Scientist: The target is the Miro domain of zebrafish mitochondrial Rho GTPase 2: RTVFLCKVIGPRGTGKTDFLRAFLQRSTERSDRDPGAPSIYAINTVSIANQDKYLILEEVDVETEFLKAADAACDVACLMYDVSDPDSFNYCASIYKQHYMDSGIPCVVLGSKADLVEVKQHHGMSPSEFCYKHRLPSPLHFSALLTHTHTHIYSKLTWAAMY

The starting nanobody, numbered sequentially rather than by an antibody scheme, is: ELQLVESGGGLVQAGGSLTVSCAASGRTSGIILMGWSRQAPGKERELVAVINRGGGTQYADTVKGRFTISRDNAKNTLYLQMNSLKPEDTAMYYCAAVVYRGTIDLYWGQGTQVTVSG

The two are predicted to dock like this:
């Protein structure tokens, strides 16, 4: 397989749009999106074992509608919380339990705004403890300001989508 | 099965303009993205421009401000308007479509040659 779909899911304001924009490696000038579009796709190449793969990130706006089972389908789910928002991870944990825990779909937890001070999440487990309990990879961290870590994240998502 | 056929390539002078087209036919349902990639001699294929189903676009930094992607959904035709062409834009230009029907698949056309002289 040469193309993989990653759905980026998380509360509004966690930085899903900025994550897709960083993946495009384009200027921050907004020229490619109509206001109010229901979903956003970004595509780029990711080199895996010296072969180019296409990774597609789809931004999922779950706060405007219930996430249906068909809307959860993907090759890998990226569950995004904001490290500076203490209420953001509980949503990710709920989505995982509802749609992904028994699905066979790989999941990666991503803490956004990693340049800010990380706060304790109000969920009963930390993101790291949650990932350990559910046999998920340890959380990754993203910041639009920390560009040196971006390729590592895309590689991890693509590896997870592949198997 | 989805088929993609490019047209409109050719020879153009540096600083000139050219439009390439891609006609999609066959099973066109489920297309979520369409776009253009290019491959110059001795180089790897480069993603040039993409348009999503909602009309949002994305461009490679090397072509931003010079190239414009558009789509006519009624005709299932994708366009790339290339302005201010440079010799480094010389490449085979490939149309691509990403289709999602429970699984995701990528389709390519055979390409159209663009050659920029000068």
């Amino acid at each position: 397989r040469t193309v993989f779909l990653c759905k980026v899911i998380g509360p509004r304001g966690t930085g899903k749009t900025d994550f897709l924009r960083a993946f495009l490696q384009r200027s921050t000038e907004r020229s490619d999106r109509d206001p109010g579009a229901p979903s956003i796709y970004a595509i780029n190449t990711v080199s895996i074992a010296n072969q180019d793969k296409y990774l597609i990130l789809e931004e999922v706006d779950v706060e405007t509608e219930f996430l249906k089972a068909a809307d959860a389908a993907c090759d890998v789910a990226c569950l995004m919380y904001d490290v500076s928002d203490p209420d953001s991870f509980n949503y990710c944990a709920s989505i995982y339990k509802q749609h992904y825990m028994d699905s066979g779909i790989p999941c990666v937890v991503l803490g956004s705004k990693a340049d800010l001070v990380e706060v304790k999440q109000h969920h009963g487990m930390s993101p790291s403890e949650f990932c350990y309990k559910h046999r998920l990879p340890s959380p990754l961290h993203f910041s639009a300001l920390l560009t040196h870590t971006h390729t590592h994240i895309y590689s991890k998502l693509t590896w997870a989508a592949m198997y | 099965e989805l088929q993609l056929v490019e047209s409109g390539g050719g020879l153009v002078q540096a600083g000139g303009s050219l439009t390439v087209s891609c006609a999609a036919s066959g099973r066109t349902s489920g297309i979520i993205l369409m776009g253009w990639s290019r491959q110059a001699p001795g180089k790897e294929r480069e993603l040039v421009a993409v348009i999503n189903r909602g009309g949002g676009t994305q461009y490679a930094d090397t072509v931003k401000g010079r190239f414009t992607i558009s789509r006519d959904n009624a005709k299932n035709t994708l366009y790339l308007q290339m302005n201010s062409l440079k010799p480094e834009d010389t490449a085979m230009y490939y149309c691509a479509a990403v289709v999602y029907r429970g699984t995701i698949d990528l389709y390519w056309g055979q390409g159209t040659q663009v050659t920029v002289s000068g």

Colleague: Every structure and outcome here is a computed prediction, with no experimental confirmation.

Scientist: Suppose someone swaps N52->F and G54->N into the binder's CDR2. Would that be an upgrade for binding?

Colleague: Yes, a predicted upgrade, and this becomes the working design. N52 only grazes target Y41, whereas F52 lies against target Y41, A42 and I43. Position 54 moves from brushing target D34 to packing on Y41. The phenyl ring plausibly buries more nonpolar surface, but the pose shifts too, and this variant cannot separate the changes.

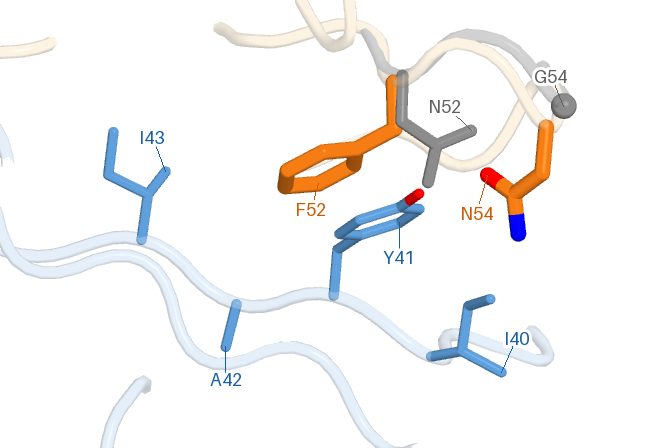
N52->F and G54->N near target Y41, A42 and I43, with the old binder overlaid on the new pose, old side chains gray, new ones orange and target residues blue. Only one of the repeated predictions is pictured each time, with dashes for its possible hydrogen bonds; some don't hold up in repeat predictions, and the text doesn't count them.

Scientist: Would V50->L with N54->S, both in CDR2, help or hurt the interaction?

Colleague: Hurt, and badly, in the prediction. V50 rests on target I43 and N54 on target Y41, but the variant has no reliable pose, so contacts cannot explain the loss.

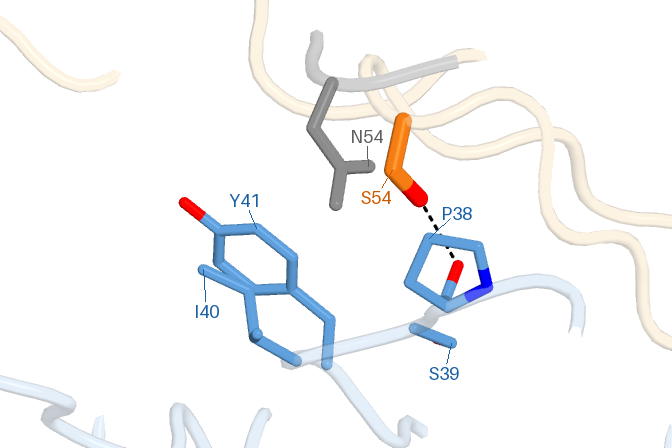
N54->S near target S39, I40 and Y41.

Scientist: Do R53->T in CDR2 and I104->E in CDR3 make the association less stable?

Colleague: Probably, as modelled, so neither stays. T53 loses arginine's hydrogen bond to target Y41. I104 covers target strand residues V3, F4 and L5; glutamate keeps only L5 of those and forms a salt bridge with target R1, but sits near the negative target D75. Lost contacts and repulsion may outweigh the bridge.

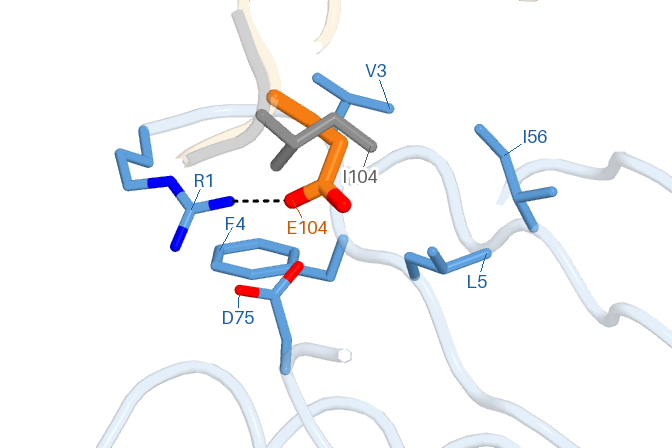
I104->E among target R1, V3, F4, L5 and D75.

Scientist: Does F52->L, with Y100->L in CDR3, strengthen binding?

Colleague: No, predicted binding gets much weaker. The variant gives up the rings lying on target Y41 to I43 and on target A73. Leucine may cover these surfaces poorly, but no dependable pose shows whether it does.

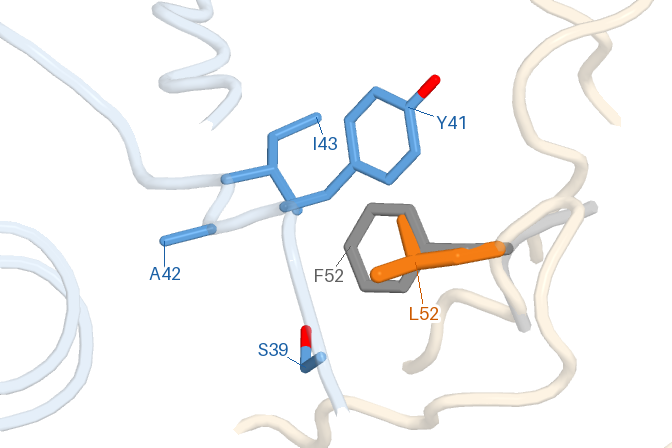
F52->L beside target Y41, A42 and I43.

Scientist: Would I32->F and L33->Y in CDR1, plus N54->I, hurt the binder's grip?

Colleague: Yes, they are expected to weaken it greatly. In the working design, I32 skims target I56, L33 packs against it, and N54 meets target Y41. Larger rings might crowd CDR1, though the variant's placement is too uncertain to tell.

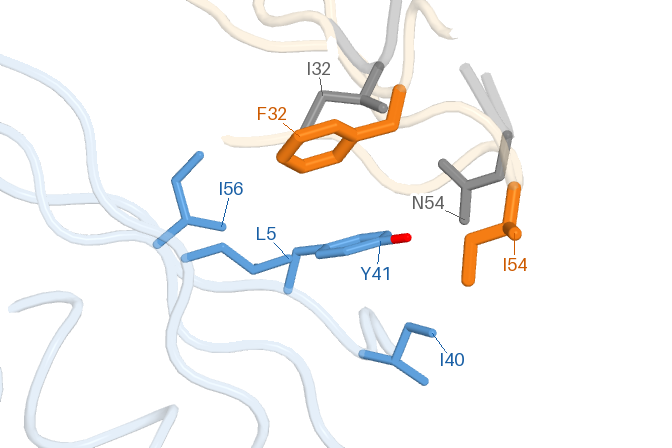
N54->I and I32->F with target L5, Y41 and I56.

Scientist: Suppose someone swaps in F52->N, R53->I and I104->P. Is that an upgrade?

Colleague: Yes, a computed upgrade, and all three carry forward. N52 trades the ring's contacts with target A42 and I43 for packing on S39 and hydrogen bonds to the target backbone at I40 and Y41. I53 only brushes target Y41, losing the hydrogen bond. P104 covers target V3, F4 and L5 as isoleucine does. Proline may stiffen CDR3 usefully, but this comparison alone credits no single change.

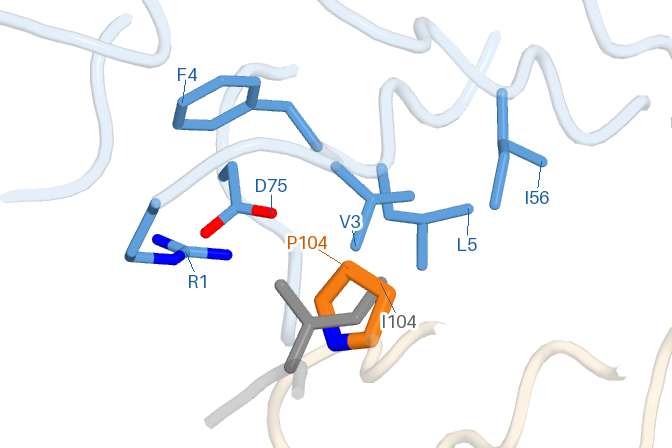
I104->P beside target V3, F4 and L5.

Scientist: Do the reversals N52->F and I53->R make the association less stable?

Colleague: No, the modelled association becomes more stable, and both are kept. F52 exchanges those backbone hydrogen bonds for packing across target Y41, A42 and I43, and R53 again bonds to Y41. This working design differs from the first variant only by I104->P, so proline is favored over isoleucine there.

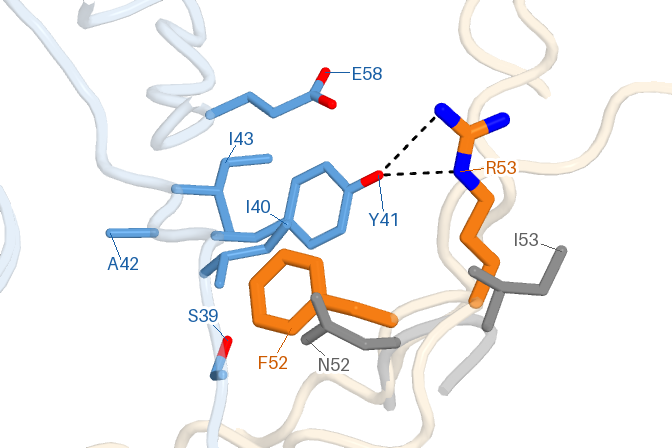
N52->F and I53->R near target I40, Y41, A42 and I43.

Scientist: Does I32->W, with V98->M in CDR3, strengthen binding?

Colleague: No, computed binding gets far weaker. W32 packs against target Y41 and I56, where isoleucine hardly reaches, and M98 keeps valine's contacts with target V3 and I56. However, binder L33 loses target I56, and binder Q58 stops packing on target I43. The extra bulk may displace its neighbors.

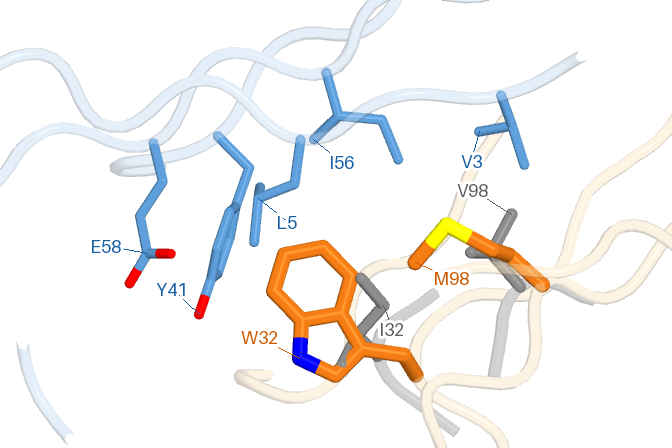
V98->M and I32->W with target V3, Y41 and I56.

Scientist: Would a variant with N54->G, V98->I and T103->E hurt the grip?

Colleague: Yes, slightly, by prediction, so it is set aside. G54 loses target Y41 and only grazes A37, while I98 still meets target V3 and I56. In CDR3, E103 keeps threonine's packing on target R1 and adds a salt bridge. Binder L33 also slips from target I56 to I43. The gains apparently fall short of the losses.

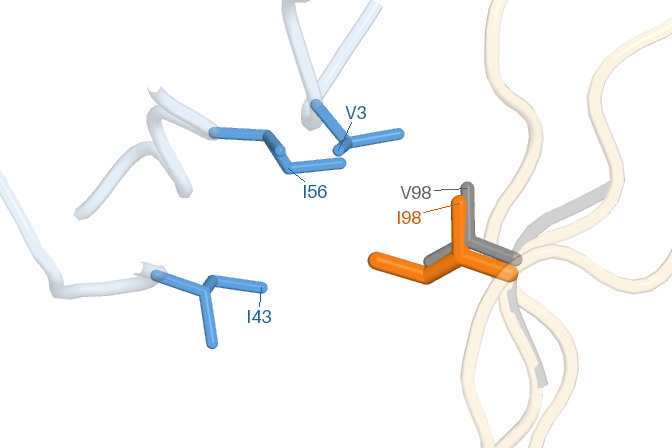
V98->I near target V3, I43 and I56.

Scientist: Would L33->F with V98->I help or hurt?

Colleague: Hurt severely, according to the prediction. F33 extends beyond leucine's contact with target I56 to Y41 and I43, but I98 loses target V3. Binder F52, N54 and W108 also lose target A42, Y41 and Y54, respectively. A bigger side chain may gain local contacts while spoiling the wider fit.

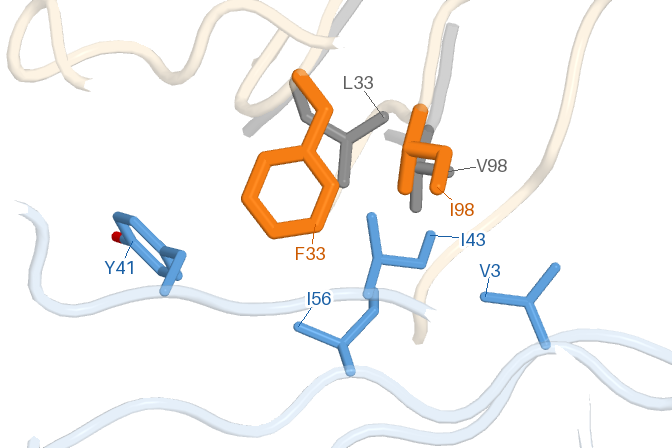
L33->F and V98->I with target V3, Y41, I43 and I56.

Scientist: Do G55->W and Q58->W in CDR2 make the association less stable?

Colleague: Yes, far less stable as modelled. G55 has no lasting target contact, but Q58 packs on target helix residue L24 and on I43, whose backbone it hydrogen-bonds. Tryptophan may disrupt that arrangement, though without a trustworthy pose either change could be responsible.

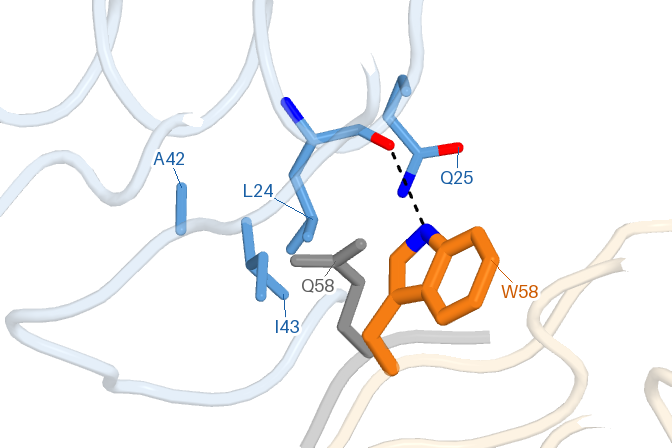
Q58->W near target L24 and I43.

Scientist: Does G55->K with Y59->W, also in CDR2, strengthen binding?

Colleague: No, predicted binding stays about the same, and the working design stands. Neither original residue holds a steady contact. K55 skims target A37, while W59 packs on target P35 and bonds to its backbone. Binder E46 also gains a salt bridge with target R30. These additions bring no evident benefit, and the contacts don't say why.

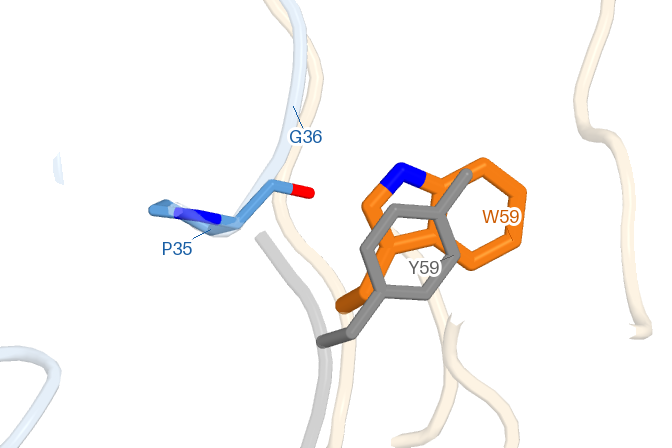
Y59->W beside target P35 and G36.

Scientist: Would R53->I alone hurt the grip?

Colleague: No, it is expected to improve it slightly, and it carries forward. Nonpolar packing on target Y41 replaces the hydrogen bond, which may suit the tyrosine ring. Since arginine is not the better partner for F52, the earlier gain from N52->F with I53->R points to phenylalanine.

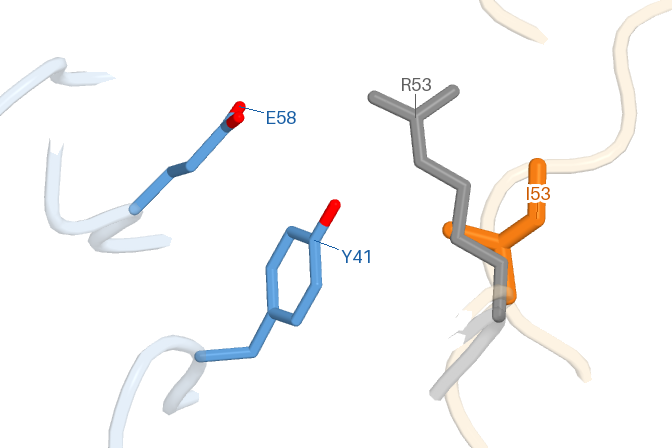
R53->I with target Y41 and E58.

Scientist: Suppose someone swaps in P104->S. Would that be an upgrade?

Colleague: Yes, a predicted upgrade, and it is kept. Proline here rests on target V3 and F4. Serine keeps V3 and hydrogen-bonds to target D75 through both backbone and side chain. Binder Y100 gains packing on target A73 and a bond to the C74 backbone, and binder I32 reaches target L5, although binder W108 leaves target Y54. Serine offers a hydroxyl and a backbone NH, both absent from proline, which likely suit the aspartate.

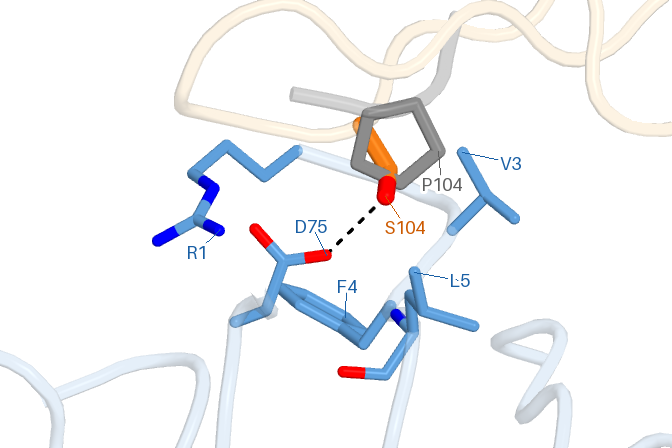
P104->S near target V3, F4 and D75.

Scientist: Which design is best overall?

Colleague: This last one, predicted to bind far better than the start, with a confidently modelled interface. It carries N52->F, R53->I, G54->N and I104->S: ELQLVESGGGLVQAGGSLTVSCAASGRTSGIILMGWSRQAPGKERELVAVIFINGGTQYADTVKGRFTISRDNAKNTLYLQMNSLKPEDTAMYYCAAVVYRGTSDLYWGQGTQVTVSG

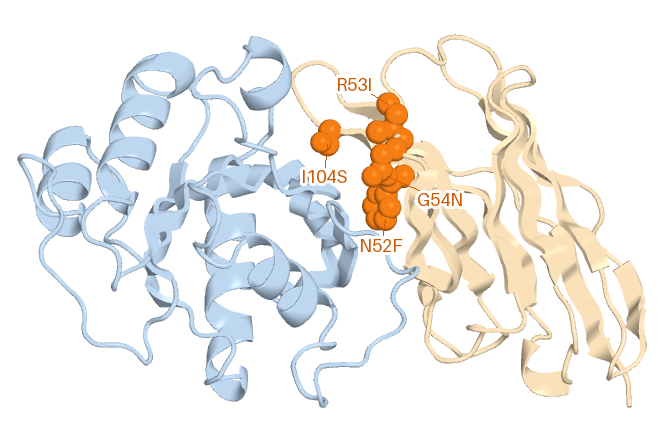
The final complex, with the target pale blue, the binder pale orange and side chains that differ from the start as orange spheres.

Scientist: So what does this target want from a binder?

Colleague: The predictions favor closely fitted nonpolar cover on its strands. In CDR2, that means aromatic F52 across target Y41 to I43, with I53 and N54 against Y41. Binder L47, V50 and Q58 surround target I43, with the glutamine bonding to its backbone. Aliphatic binder residues I32, L33, V98 and L106 cover the patch formed by target V3, L5, Y54 and I56. At the target's A73 to D75 loop, the predictions favor binder Y100 and a small hydrogen-bond donor at 104.

They disfavor variants that add bulk among binder positions 32, 33, 50, 58 and 98, replace the rings at both 52 and 100, or, probably, put a negative charge beside target D75. Those changes all come in combinations, so the warning for any single position is tentative.